Designing a minibinder for the gamma subunit of dissimilatory sulfite reductase

The target is the gamma subunit of dissimilatory-type sulfite reductase from Desulfovibrionaceae: MAEVTYKGKSFEVDEDGFLLRFDDWCPEWVEYVKESEGISDISPDHQKIIDFLQDYYKKNGIAPMVRILSKNTGFKLKEVYELFPSGPGKGACKMAGLPKPTGCV

The starting design is an 87-residue minibinder: GNEETKRLLRRLLEKLRRGEDLTEEEWERIDEAARRYERIVQIWWDIWGNYRYEIENGLPVDYEEMREDAEFLIEAFIEMLEREERQ

Folding the sequences together gives this model.
Amino acid sequence: MAEVTYKGKSFEVDEDGFLLRFDDWCPEWVEYVKESEGISDISPDHQKIIDFLQDYYKKNGIAPMVRILSKNTGFKLKEVYELFPSGPGKGACKMAGLPKPTGCV
Amino acid sequence: GNEETKRLLRRLLEKLRRGEDLTEEEWERIDEAARRYERIVQIWWDIWGNYRYEIENGLPVDYEEMREDAEFLIEAFIEMLEREERQ
């Protein structure tokens, strides 16, 4: 268990840097991950992926497989990597405040 | 070395761009070449995870989409090897 401080706000994270509790997710978390990923701006496309991931997680209790993400958002794997350089797990799921994906990675 | 790997990857990329699927042997050759490269292994697992269920259960696979994903993997691998050589 570790802690990240960003602009005066502290976040508890797991050993891989994922948010420890989904309920701690907030706009500052998104900005922190954006900076660490080198993403210039959170576009509507980024937000579409984040929204899908959070809705799926709230309903199912786990992160979706990449294919489920792709089918429901329309973004191919390459496009997900263009939007989130660290990929759907370490990039997109992390920014969305989901726990580290299991079963897919 | 890297030149031999890049020649293989370019041949396979051309094959995919022609609409041909990679054989199991060709996938194994990519896997062997890729296993020391964490980013490429990650992309590989993303692709495999997407199609593993259908393959293991004899269900229909979208081979056009799988070819597009394979093209991305190979392009990323070539780019990484070229970047490594410039270092």

The site includes the target's helical residues Val66, Arg67, Leu77, Lys78, Tyr81, Pro88 and Lys90, along with loop residues such as Met65, Lys76, Pro85 and Ser86. It offers a hydrophobic patch and several positive charges, which the binder meets with its third and fourth helices.

All structures and effects on binding here are computed, not measured. Each mutant carries substitutions in the binder and is compared with the baseline, the best design up to that point.

Q: What does Tyr51Leu do in helix 3?

A: Predicted binding is essentially unchanged. Neither side chain keeps a steady contact with the target. Elsewhere, binder Tyr53 meets target Met65 and binder Glu65 pairs with target Arg67, without a net benefit.

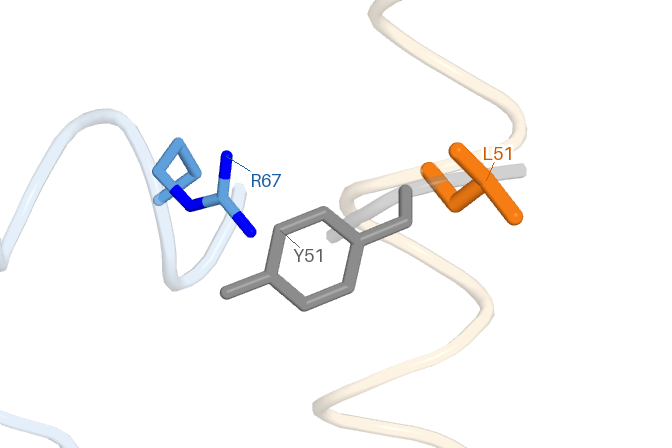
Tyr51Leu near target Arg67, with the old side chain gray, the new one orange and target residues blue. In every panel, a dashed line is a polar contact in that particular model; only those that persist from model to model count as bonds in the text.

Q: What about Glu38Asn, Asp46Arg and Glu54Leu together in helix 3?

A: The mutant is predicted to bind far worse, with no reliable placement on the target. Glu38 and Glu54 had formed salt bridges with target Lys90 and Arg67, while Asp46 hydrogen-bonded to target Tyr81. Removing acids and adding an arginine probably suits this positive surface poorly.

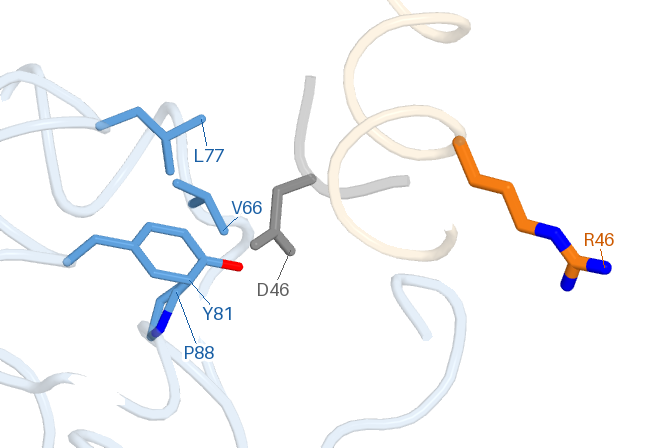
Asp46Arg laid onto the earlier design's pose, with target Val66, Leu77, Tyr81 and Pro88.

Q: How do Ile47Val and Glu54Ala fare in the same helix?

A: The modelled interface deteriorates sharply and the docking becomes uncertain. Valine shortens a side chain that rested on target Leu77, and alanine cannot form the salt bridge to target Arg67. Either loss could be responsible.

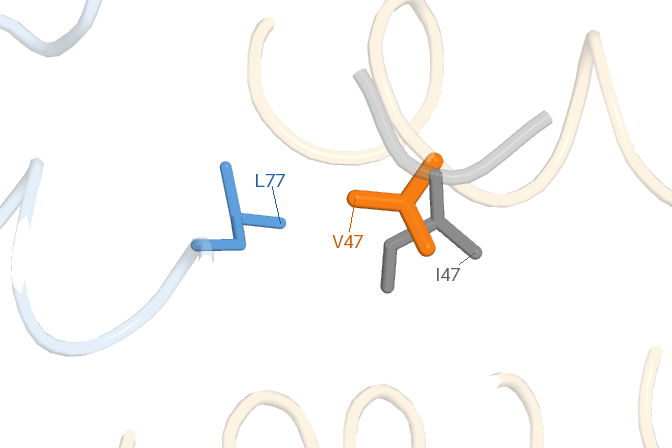
Ile47Val laid onto the earlier design's pose, with target Leu77.

Q: What happens with Asn50Asp in helix 3 and Phe72Leu in helix 4?

A: Predicted binding is much weaker, and no dependable complex emerges. Asn50 had hydrogen-bonded to the backbone of target Arg67, and aspartate lacks its amide donor. Phe72 had covered target Leu77, Lys78 and Tyr81, a patch that leucine may be too small to span.

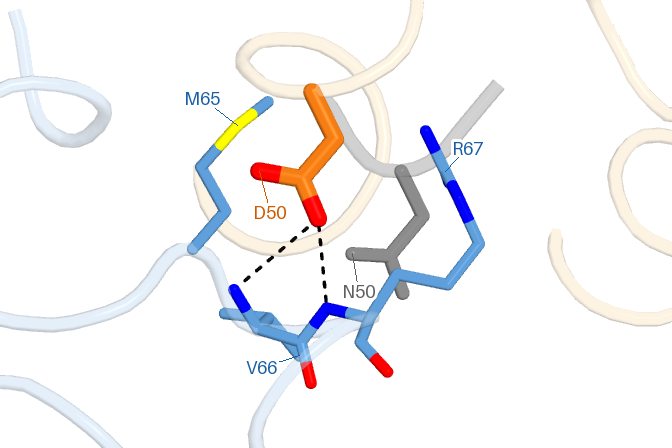
Asn50Asp with target Met65, Val66 and Arg67.

Q: And if Phe72Leu is paired with Arg39Asp in helix 3?

A: This pair is expected to reduce affinity greatly, again leaving the binder's position unresolved. Arg39 had hydrogen-bonded to the backbone of target Pro85, which a short acid is ill equipped to do. Phe72Leu recurs as a suspect, though it is not isolated.

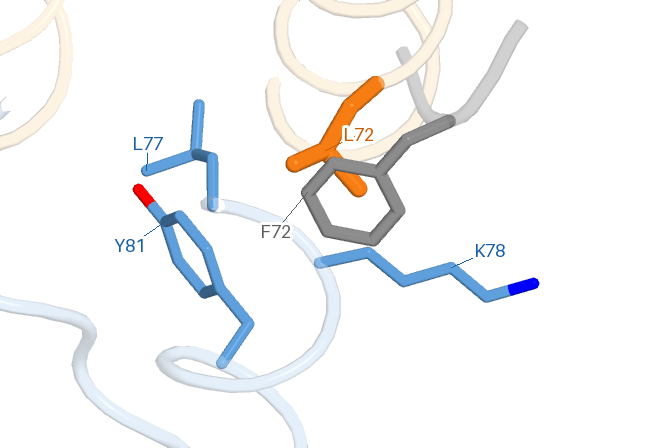
Phe72Leu with target Leu77, Lys78 and Tyr81.

Q: What do Arg39Tyr in helix 3 and Met66Val in helix 4 do?

A: The modelled interface improves, and this mutant becomes the baseline. Tyr39 keeps the hydrogen bond to the target's Pro85 backbone and also lies against target Tyr81. Binder position 66 has no steady target contact before or after. The added aromatic packing is a plausible cause, but the valine may contribute too.

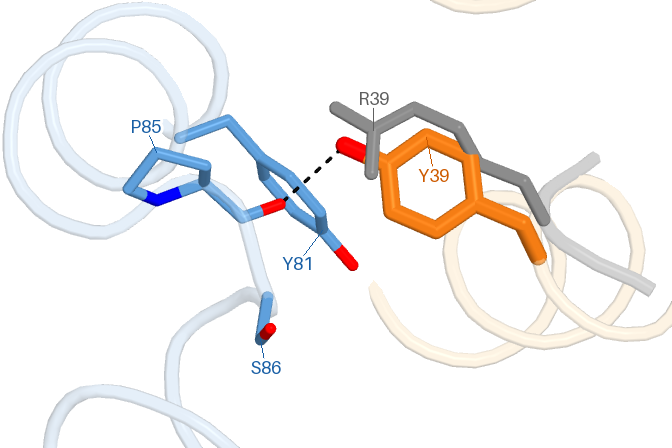
Arg39Tyr with target Tyr81, Pro85 and Ser86.

Q: How about Tyr53His in helix 3 with Glu68Asp in helix 4?

A: The mutant is predicted to bind about as well as the baseline. Neither residue at binder position 53 engages the target steadily. Asp68 preserves the salt bridge to target Lys76, suggesting that charge matters more than length there.

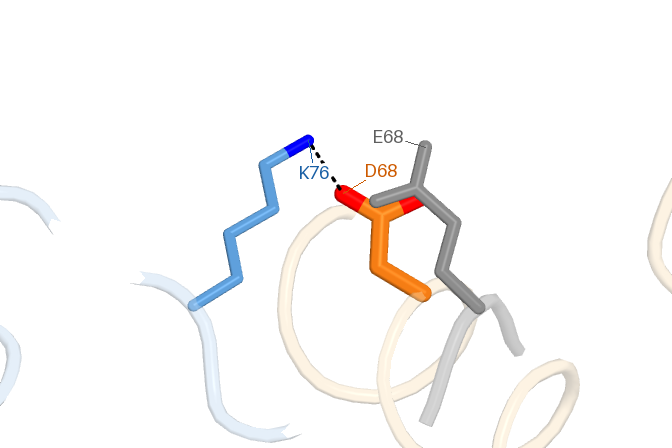
Glu68Asp with target Lys76.

Q: What does Glu65Leu do in helix 4?

A: Predicted binding holds level. The glutamate had no lasting partner on the target, and the leucine only grazes target Lys76, so little is lost or gained.

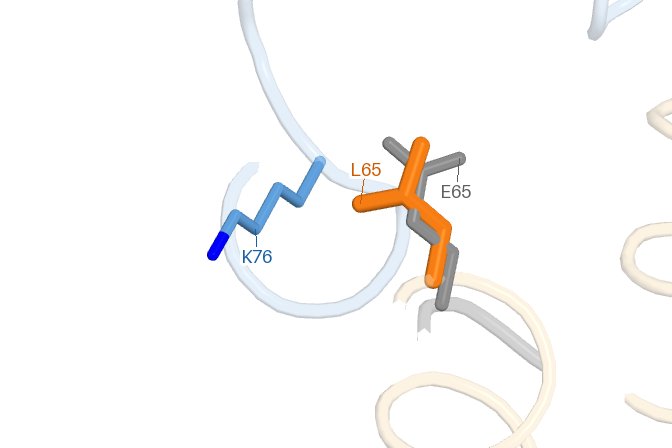
Glu65Leu with target Lys76.

Q: What follows from Asn50Glu in helix 3 and Phe72His in helix 4?

A: The modelled interface deteriorates severely, with no trustworthy binding arrangement. Glutamate puts a longer, charged side chain where Asn50 hydrogen-bonded with target Arg67. Histidine offers a smaller, more polar ring to the target's Leu77, Lys78 and Tyr81. Both could be poor fits.

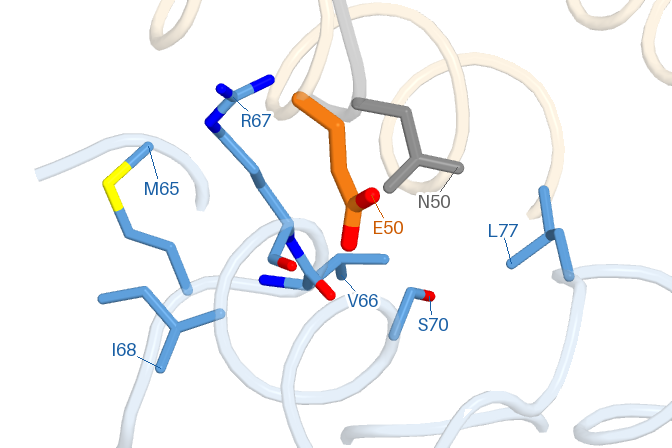
Asn50Glu laid onto the earlier design's pose, with target residues including Met65, Val66 and Arg67.

Q: What does Tyr53His do by itself?

A: It leaves expected affinity about where it was. The tyrosine had no steady contact in this baseline, and the histidine merely brushes target Arg67, as befits a position at the rim of the interface.

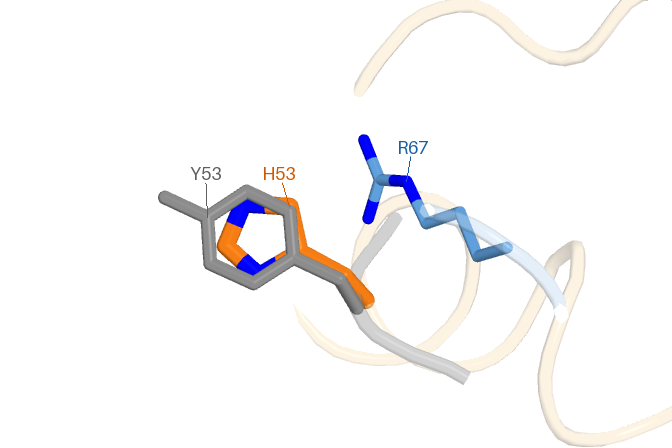
Tyr53His with target Arg67.

Q: How do Glu68Arg and Phe72Tyr fare in helix 4?

A: The mutant is predicted to bind much worse. Arg68 loses the salt bridge to target Lys76 and brings a like charge near it. Tyr72 still meets target Lys78 and Tyr81 but loses Leu77, and binder Glu75 no longer pairs with target Lys78. The charge reversal, the added hydroxyl or both may be responsible.

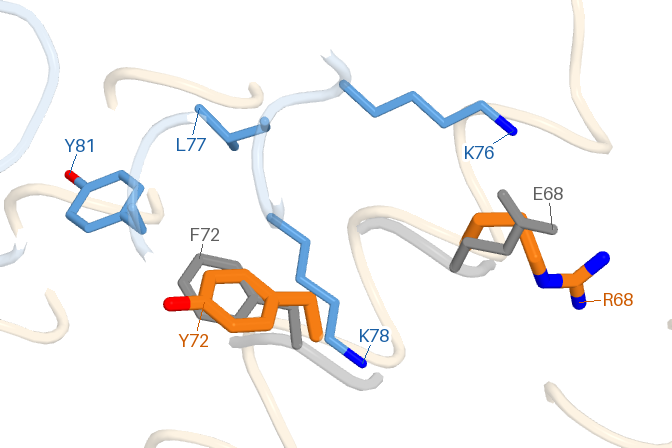
Phe72Tyr and Glu68Arg with target Lys76, Leu77, Lys78 and Tyr81.

Q: What about Glu38Arg and Asp46Glu in helix 3?

A: Predicted binding is weaker. Arg38 gives up the salt bridge to target Lys90 for a glancing contact with target Val105. Glu46 retains the hydrogen bond to target Tyr81, but its packing moves from target Leu77 to Val66 and Tyr81. The lost charge pair is a likely cost, although the longer acid may matter too.

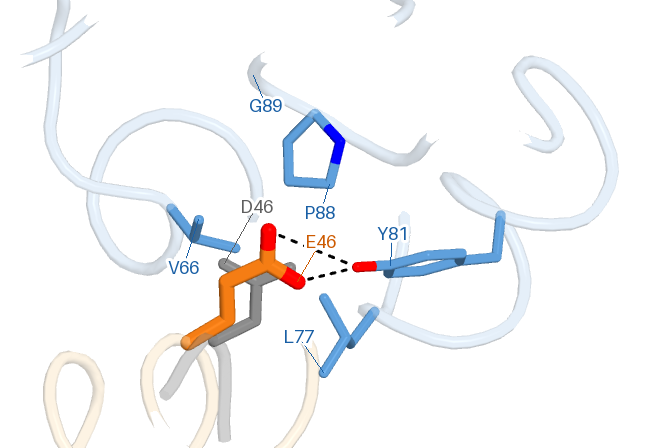
Asp46Glu with target Val66, Leu77, Tyr81, Pro88 and Gly89.

Q: What happens when Trp27Tyr in helix 2 joins Ile47Val and Glu65Leu?

A: The combination is expected to enhance affinity and becomes the baseline. The contacts do not explain why: binder positions 27 and 65 have no steady target partner, and Val47 touches target Leu77 more lightly than isoleucine did. Since valine is tolerated here, the earlier Ile47Val and Glu54Ala result may owe more to losing Glu54.

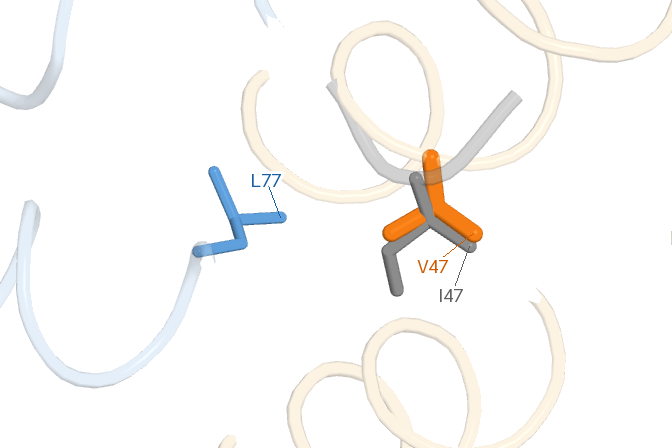
Ile47Val with target Leu77.

Q: How do Tyr39Arg and Asn50Glu fare in helix 3?

A: Predicted binding is far weaker, and the binder has no well-defined placement. The mutant removes the ring that lay on target Tyr81 and the asparagine that hydrogen-bonded to the target's Val66 backbone. The starting design docked with Arg39, so Glu50 is the likelier source of so large a drop.

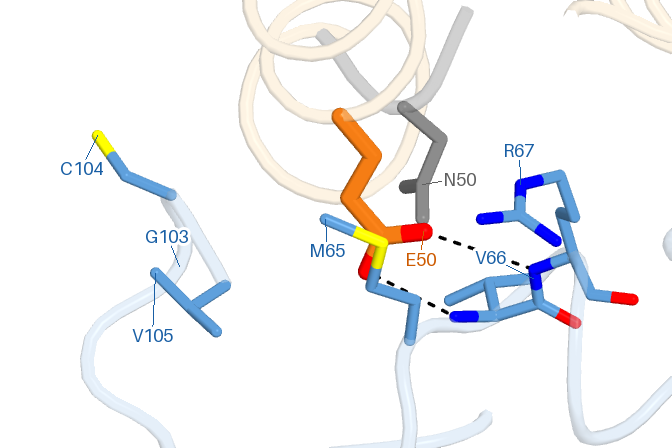
Asn50Glu with target residues including Met65, Val66, Arg67 and Val105.

Q: What does Met80Gln do in helix 4?

A: The modelled interface is neither better nor worse. Both side chains sit away from the target. Binder Asn50 gains a hydrogen bond to the target's Arg67 backbone, with no evident benefit.

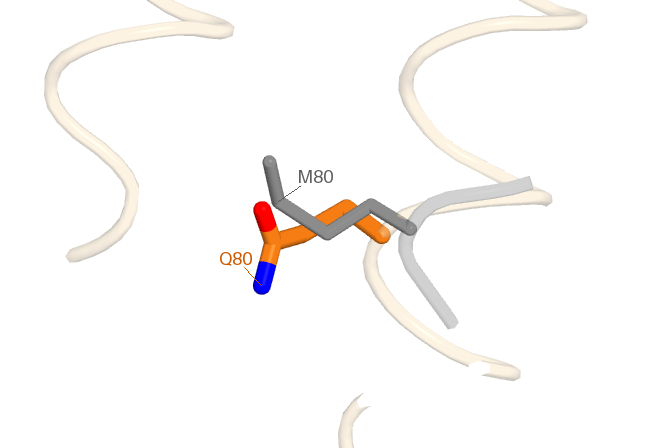
Met80Gln, with no target residue close enough to be drawn.

Q: What does Tyr51Leu do on the present baseline?

A: The mutant is predicted to bind better and is carried forward as the baseline. Leucine, like tyrosine, only skims target Arg67. Binder Asn50 gains a hydrogen bond to that residue's backbone, but it also did so with Met80Gln, so this is an incomplete explanation. Tyr51Leu was neutral in the starting design, which suggests its effect depends on the other substitutions.

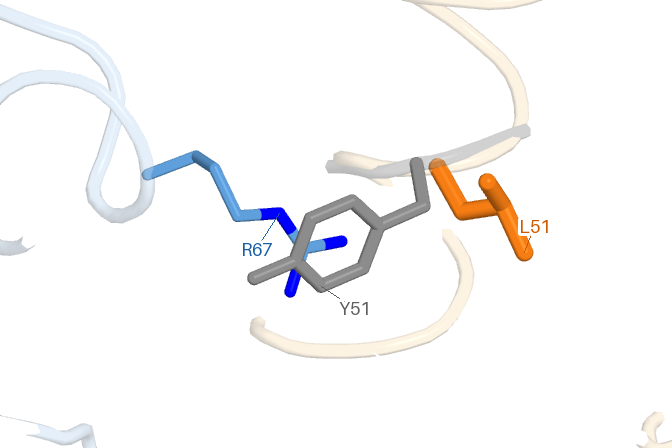
Tyr51Leu with target Arg67.

Q: What about Asn50Leu next door?

A: This substitution is expected to reduce affinity sharply. Leucine nestles against target Met65, Val66 and Arg67 but loses asparagine's hydrogen bonds to the backbone of the latter two. Binder Tyr39 also loses its bond to target Pro85. Hydrophobic contact apparently cannot replace an amide that satisfies the target's backbone.

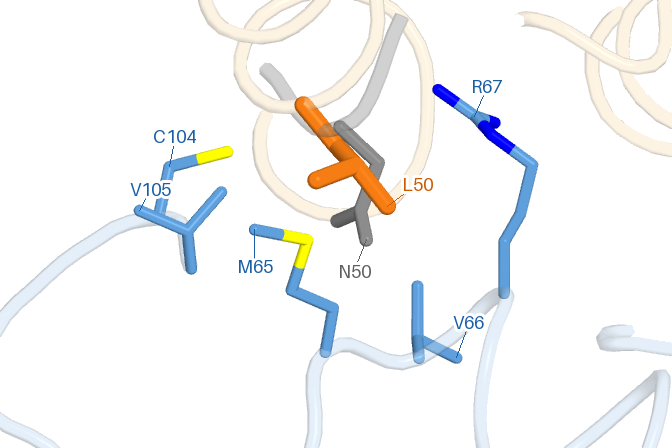
Asn50Leu with target Met65, Val66, Arg67, Cys104 and Val105.

Q: How does Val66Thr fare in helix 4?

A: The modelled interface deteriorates drastically, leaving no convincing docked structure. The binder's Val66 had only a faint contact with target Arg67, too little to explain this. Methionine and valine are both tolerated here, so a polar hydroxyl may disturb the binder's own packing.

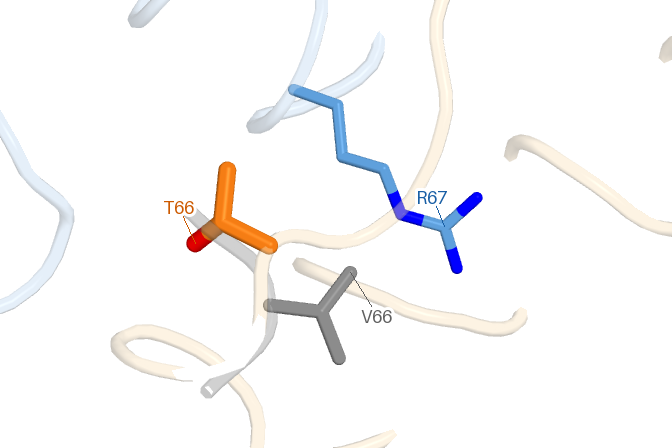
Val66Thr with target Arg67.

Q: What do Leu51Phe and Glu54Met do in helix 3?

A: The mutant is predicted to bind far worse. Neither new side chain holds a steady target contact, and the salt bridge from Glu54 to target Arg67 disappears. The binder shifts: its Tyr53 now leans on target Arg67 and Ile68, while its Asn50 loses hold of target Met65 and Val66. Losing the acid is a plausible cause, though the bulkier Phe51 may share responsibility.

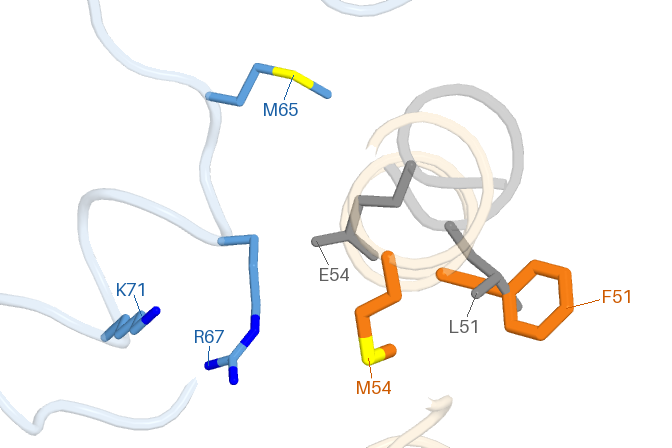
Glu54Met and Leu51Phe with target Met65, Arg67 and Lys71.

The best design overall carries Trp27Tyr, Arg39Tyr, Ile47Val, Tyr51Leu, Glu65Leu and Met66Val. It has a confidently modelled interface and is predicted to bind far better than the starting design.

Its sequence is: GNEETKRLLRRLLEKLRRGEDLTEEEYERIDEAARRYEYIVQIWWDVWGNLRYEIENGLPVDYELVREDAEFLIEAFIEMLEREERQ

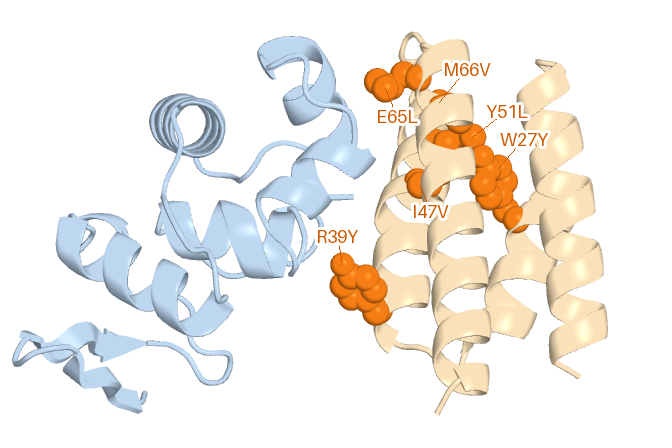
The whole final complex, with the target pale blue, the binder pale orange and side chains that differ from the start as orange spheres.

For this target, the predictions favor a binder that covers the patch around Leu77 and Tyr81. In the binder, that means phenylalanine at 72, hydrophobic Ile43 and tyrosine at 39, with Gln42 and Asp46 hydrogen-bonding to target Tyr81. They also favor asparagine at binder position 50, whose neutral amide suits the backbone of target Val66 and Arg67. Around this center, they favor acids facing positive charges: binder Glu38 opposite target Lys90, Glu54 and Asp69 opposite Arg67, and glutamate or aspartate at 68 opposite Lys76.

The predictions argue against replacing Asn50 or putting a polar residue at binder position 66, each of which is costly alone. Mutants that replace Phe72 or remove the acids at 38, 54 or 68 are also predicted to bind worse, though always with other substitutions present. Binder positions 53, 65 and 80 appear more forgiving.